# Tuning a nanobody against nitrogen regulatory protein P-II

The starting design was a 112-residue nanobody with no well-defined position on its target, nitrogen regulatory protein P-II. All structures here were modeled, so every effect on binding is a prediction, not a measurement.

Target: MKLVTAVIKPFKLDEVREALSALGVQGLTVTEVKGFGRQKGQTEIYRGAEYMVSFLPKVKLEVAITDNLVDQVVEAITKTAQTGKIGDGKIFVLDVSQAVRIRTGETGDDAL

Starting nanobody: EVQLVESGGGLVQAGGSLRLSCVASGITIEDNITAWYRQPPGNERDWVATIHKDKGNYADSVKGRFTVSRDNAKNTLYLQMNSLEPEDTATYYCWDLDERIWGQGTLVTVSS

In silico complex, binder last:
Amino acid sequence: MKLVTAVIKPFKLDEVREALSALGVQGLTVTEVKGFGRQKGQTEIYRGAEYMVSFLPKVKLEVAITDNLVDQVVEAITKTAQTGKIGDGKIFVLDVSQAVRIRTGETGDDAL
Amino acid sequence: EVQLVESGGGLVQAGGSLRLSCVASGITIEDNITAWYRQPPGNERDWVATIHKDKGNYADSVKGRFTVSRDNAKNTLYLQMNSLEPEDTATYYCWDLDERIWGQGTLVTVSS
Repeated sequence: MKLVTAVIKPFKLDEVREALSALGVQGLTVTEVKGFGRQKGQTEIYRGAEYMVSFLPKVKLEVAITDNLVDQVVEAITKTAQTGKIGDGKIFVLDVSQAVRIRTGETGDDAL
Repeated sequence: EVQLVESGGGLVQAGGSLRLSCVASGITIEDNITAWYRQPPGNERDWVATIHKDKGNYADSVKGRFTVSRDNAKNTLYLQMNSLEPEDTATYYCWDLDERIWGQGTLVTVSS
């Protein structure tokens, strides 16, 4: 079992969600976040100095999946979230040592 | 022009089998994420199956009965439906992630 976490541009959320639904992925957690990285916000030159906007709005997606879906999920997120510009975000894939469905006590892949 | 055209629907008795086809034109589906959906009468469109890089994913309601496949030479997506039940009655659509388009649909009716 893997946890796939992706930080993406907010306006790509619906496209990514649709793509994940097409892979049979139904459980998805979305968190609104602010990002700071290599993406420069609006750059403005004032008295020879460059100003940068510090944090930009992003959304974080989290989805737990079986190992066999990882490549498909990563490709689907990449294809749909990508604009080709700085700030498209990143995907991280983490090992899940334990998963429990709270309602039923089902564990591992059965908790999905 | 990009098109998806479904065929192979019809009337079948419970326990029977059908094979649906989706012929793509204007795109190459070889490595695309492509999917089958169905819309039961009076209900919303539900996800059925997806294929990506020859790996199939299935809704729980059809696992073990339906098989999604692709013939790259014919640029055609297939859905083999076995052990059909009346609850499988629906209009079946194919869908492509890259173009985000639907076909016209093919009606499947499963009688008792």

Numbering runs sequentially along each chain, without an antibody scheme. Each trial mutated the nanobody and was compared with the parent, the best design up to that point.

## Trial 1: H52M/L97P

H52 in CDR2 and L97 in CDR3 had no reliable contacts to begin with. Think of H52M/L97P as a predicted downgrade to binding. The variant found no settled pose either, so contacts could not explain the decline.

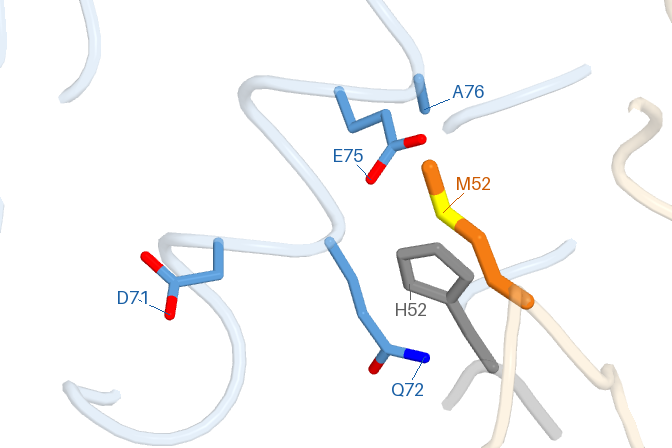
H52M near target D71, Q72, E75 and A76, with the old side chain gray, the new one orange and the target blue. Throughout, dashed lines are the polar contacts of just the one model drawn; the text goes by what most predictions agree on, which may be fewer bonds.

## Trial 2: E30K/H52T

E30 in CDR1, like H52, had no established partner. The binder bearing E30K/H52T outperformed the parent in the predictions and replaced it. A pose emerged, with T52 packing against and hydrogen-bonding to the target's Q72. Threonine's small polar side chain plausibly suited that amide, though K30 may have helped without making steady contact.

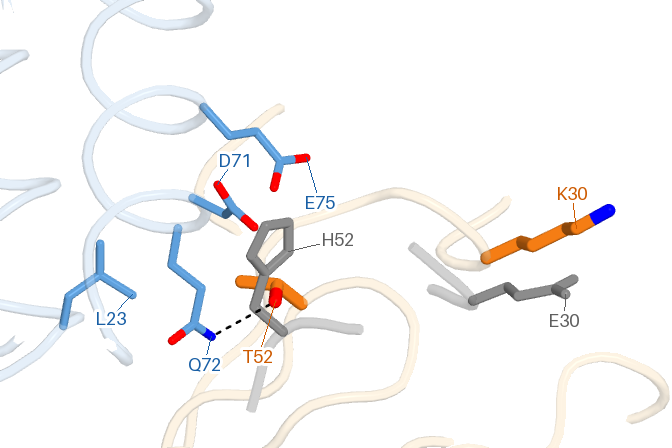
H52T and E30K with target L23, D71, Q72 and E75.

## Trial 3: I33L/K55Y

I33 in CDR1 rested on the target's E75 and A76, while K55 in CDR2 lay against Q72 and hydrogen-bonded to the N68 backbone. Versus the parent, I33L/K55Y was predicted to bind far worse. The pose became uncertain, perhaps because leucine's different branching or tyrosine's bulk fitted poorly.

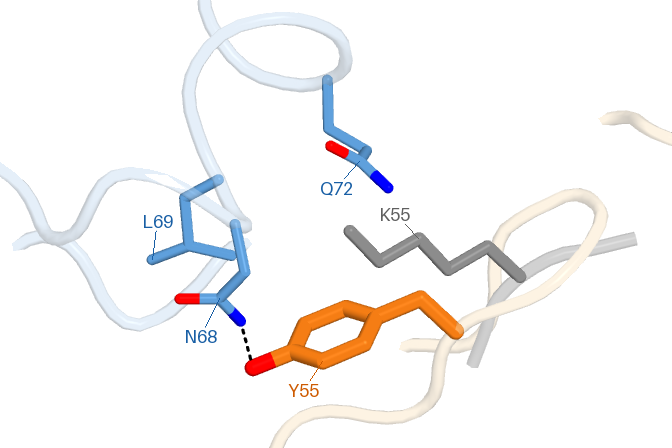
K55Y with target N68, L69 and Q72.

## Trial 4: N57T/R100Y

N57 in CDR2 hydrogen-bonded to the target's Q72, and R100 in CDR3 formed salt bridges with E15 and E18. N57T/R100Y was a large predicted loss for binding. No clear pose remained. Tyrosine cannot supply a positive charge to those glutamates, which was one possible cause.

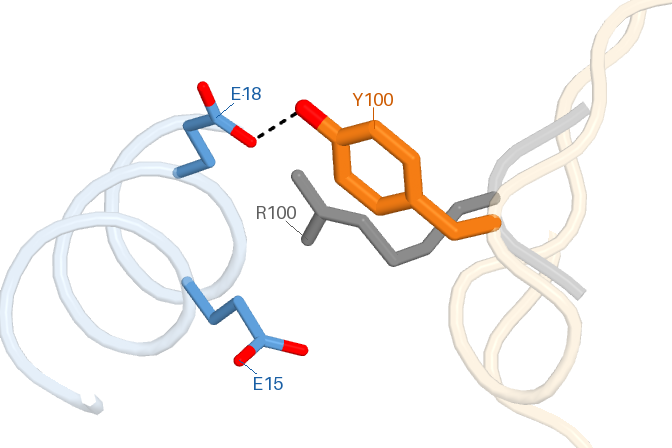
R100Y with target E15 and E18.

## Trial 5: T52P/L97P/R100F

T52 held the target's Q72, L97 sat against A19 and T80, and R100 paired with E15 and E18. The T52P/L97P/R100F variant was one to drop, with far weaker predicted binding. It had no dependable pose. A hydroxyl and a charge were gone, and the prolines may have distorted their loops.

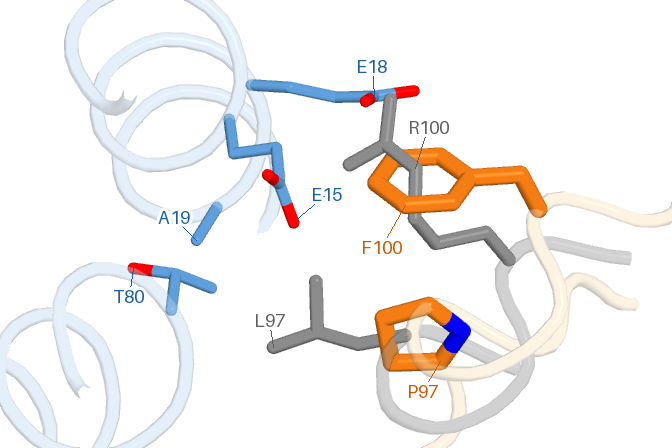
R100F and L97P laid onto the parent's pose, with target E15, E18, A19 and T80.

## Trial 6: N57T/D98P

N57 bonded to the target's Q72, and D98 in CDR3 made a salt bridge with K79. What N57T/D98P did, basically, was leave predicted binding about as it was, so the parent stayed.

T57 kept the Q72 hydrogen bond, P98 only grazed E15, and I33 lost its packing on E75. The K79 salt bridge thus seemed dispensable here, and the tolerance of T57 pointed to R100Y as the likelier problem in trial 4.

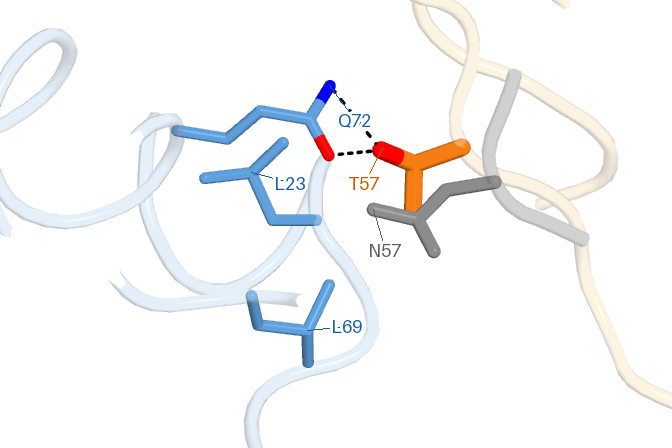
N57T with target L23, L69 and Q72.

## Trial 7: D31N/D54F

D31 in CDR1 hydrogen-bonded to the target's K79 through backbone, while D54 in CDR2 had no steady partner. Think of D31N/D54F as a large upgrade to predicted binding. It became the parent.

N31 kept the backbone bond, and F54 spread across the target's D71, Q72 and E75. The nanobody's K53 gained a salt bridge with E75, and I33 reached K79. Removing an aspartate near acidic residues probably eased repulsion, while the ring could cover their side-chain carbons. D31N's share was not isolated.

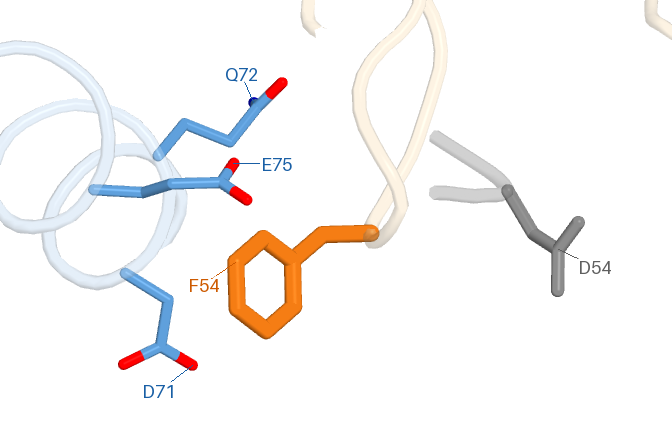
D54F with target D71, Q72 and E75, the old binder laid onto the new pose.

## Trial 8: N32Y/F54Y

N32 in CDR1 only brushed the target's K79, whereas F54 covered D71, Q72 and E75. The binder bearing N32Y/F54Y fell far short of the parent in predicted binding. Its placement was unresolved, leaving open whether the bulk at 32 or the hydroxyl at 54 mattered more.

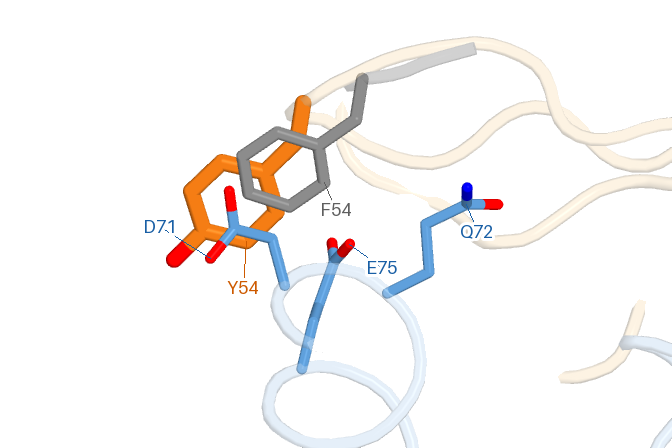
F54Y with target D71, Q72 and E75.

## Trial 9: T52R/K55L/L97F

T52 and K55 both met the target's Q72, K55 also bonded to N68, and L97 lay on A19 and T80. Versus the parent, T52R/K55L/L97F was expected to bind far worse. The model could not place it, possibly because arginine and phenylalanine crowded spots that had suited smaller residues.

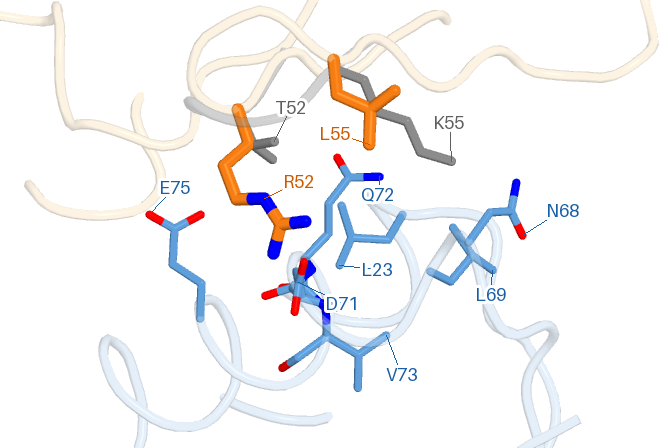
T52R and K55L laid onto the parent's pose, with target residues including N68, Q72 and E75.

## Trial 10: K53R/K55G/G56T

In CDR2, K53 paired with the target's E75, K55 contacted N68 and Q72, and G56 had no steady contact. K53R/K55G/G56T was a predicted gain for binding, and all three mutations were carried forward.

R53 kept the salt bridge, G55 gave up N68 and scarcely reached Q72, and T56 found no lasting partner. Elsewhere, N57 settled against the target's L23, and L97 against K79. A shift in the loop may have seated the whole nanobody better.

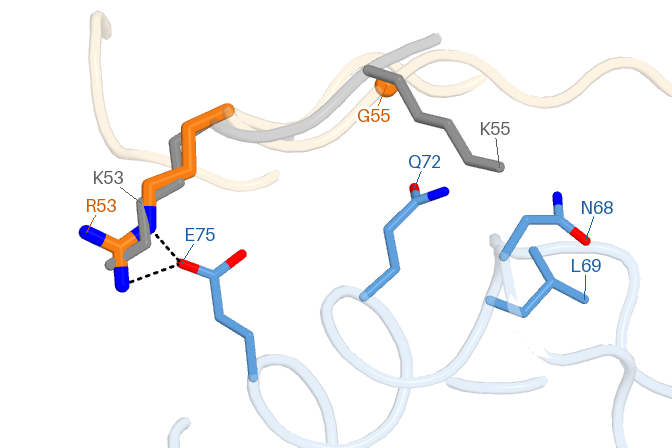
K53R and K55G with target N68, L69, Q72 and E75.

## Trial 11: T50I/G55S

T50 in CDR2 hydrogen-bonded to the backbone of the target's A22, and G55 skimmed Q72. The T50I/G55S variant was a discard, predicted to bind far worse. The pose was no longer defined. Isoleucine lacks threonine's hydroxyl, a plausible cause, though serine may also have altered the loop.

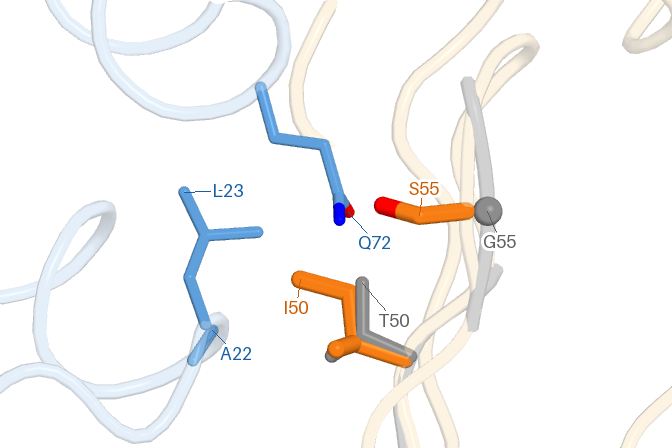
T50I and G55S laid onto the parent's pose, with target A22, L23 and Q72.

## Trial 12: I33M/T52V

I33 packed against the target's E75, A76 and K79, and T52 bonded to Q72. What I33M/T52V did was sharply reduce predicted binding.

M33 lay on A19, A22 and L23 instead, while V52 still touched Q72 but could not hydrogen-bond. F54 lost its packing on E75, and L97 its packing on K79. Both the redirected side chain and the missing hydroxyl could have contributed.

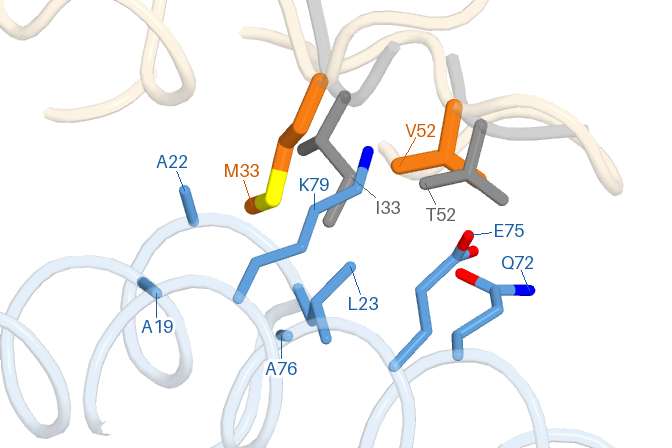
I33M and T52V with target A19, A22, L23, Q72, E75, A76 and K79.

## Trial 13: N32H/D98N/R100E

N32 grazed the target's K79, and D98 formed a salt bridge with it. R100 now paired with E15 and bonded to the K79 backbone, close to the like-charged K12. Think of N32H/D98N/R100E as a large predicted downgrade. No reliable pose survived. Since D98 had been replaceable earlier, a negative charge facing E15 seemed a stronger suspect than D98N.

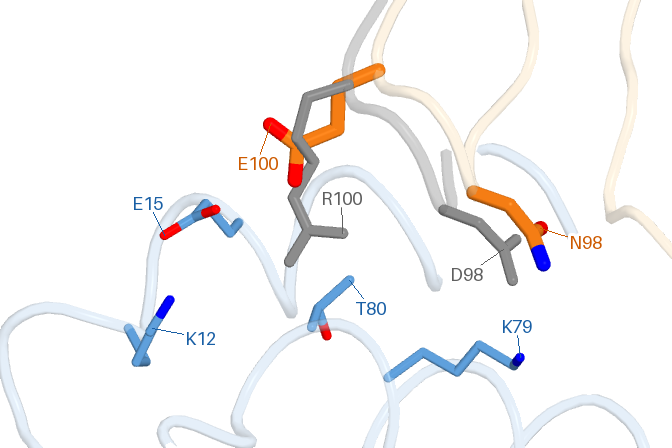
R100E and D98N with target K12, E15, K79 and T80.

## Trial 14: I33R/F54N/W95V

I33 and F54 together covered the target's helix from D71 to K79, while W95 in CDR3 lightly touched A22. The binder bearing I33R/F54N/W95V underperformed the parent by a wide margin in the predictions.

R33 packed on A76 and hydrogen-bonded to T80, N54 kept only D71, and V95 made no steady contact. L97 came away from A19, K79 and T80. The new hydrogen bond apparently could not offset so much lost packing.

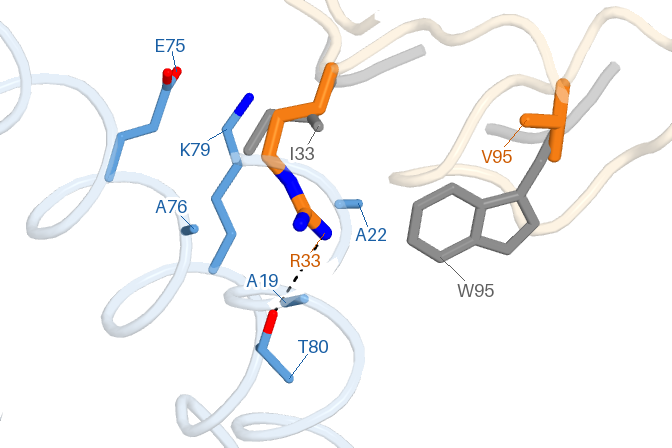
I33R and W95V with target A19, A22, E75, A76, K79 and T80.

## Trial 15: N32D/F54L

N32 sat at the fringe of the target's K79, and F54 lay over D71, Q72 and E75. Versus the parent, N32D/F54L was predicted to bind worse.

Both new residues kept the same partners. T50 and W95 gained packing on A22, and R100 a salt bridge with E18, but I33, T52 and N57 lost packing on E75, Q72 and L23 respectively. Leucine may have supported its neighbors less well than the flat ring.

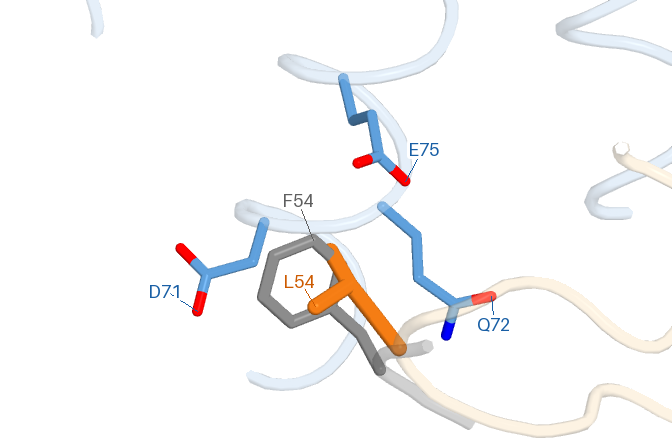
F54L with target D71, Q72 and E75.

## Trial 16: R53F/F54Y

R53 made a salt bridge with the target's E75, next to F54 on D71, Q72 and E75. R53F/F54Y was a predicted loss for binding.

F53 hardly reached E75, while Y54 kept the ring's contacts and W95 gained packing on A22. The lost salt bridge was the likeliest cause. Tyrosine could evidently sit at 54 in this background, which cast suspicion on N32Y in trial 8.

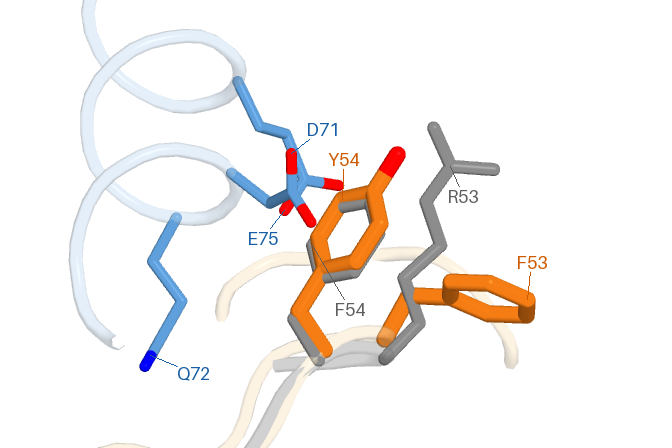
F54Y and R53F with target D71, Q72 and E75.

## The final design

The best design came from trial 10 and carried E30K/D31N/H52T/K53R/D54F/K55G/G56T. It had a well-defined modeled interface and far better predicted binding than the start.

Final nanobody: EVQLVESGGGLVQAGGSLRLSCVASGITIKNNITAWYRQPPGNERDWVATITRFGTNYADSVKGRFTVSRDNAKNTLYLQMNSLEPEDTATYYCWDLDERIWGQGTLVTVSS

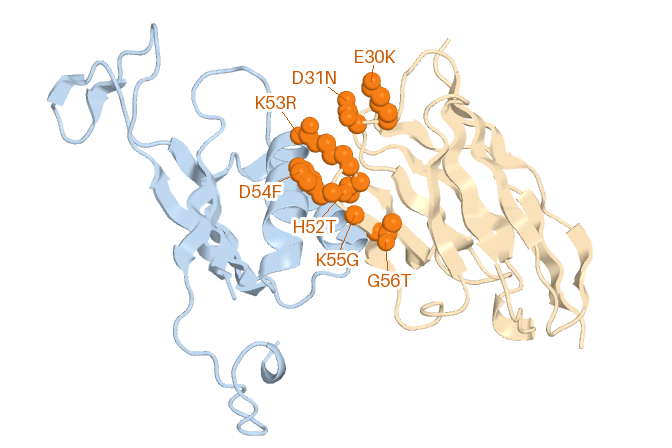
The final complex, with the target pale blue, the nanobody pale orange and the mutated side chains as orange spheres.

## What this target wants

The predictions favored a binder lying across two helical stretches of P-II, roughly K12 to L23 and L69 to T80. On the latter, they favored phenylalanine at binder position 54 over the target's D71, Q72 and E75, a positive charge at 53 for E75, and small hydrogen-bonding residues at 52 and 57 for Q72.

Isoleucine at 33 and leucine at 97 supplied the central packing, with N31 and D98 meeting the target's K79. Along the other stretch, framework W47 and T50 bonded to the A22 backbone, and R100 paired with E15.

Because mutations always came in groups, these preferences remain inferences. The predictions argued against removing the positive charges at 53 and 100, losing the hydroxyls at 50 and 52, reshaping 33 or 97, enlarging 32, or replacing the ring at 54 with something smaller.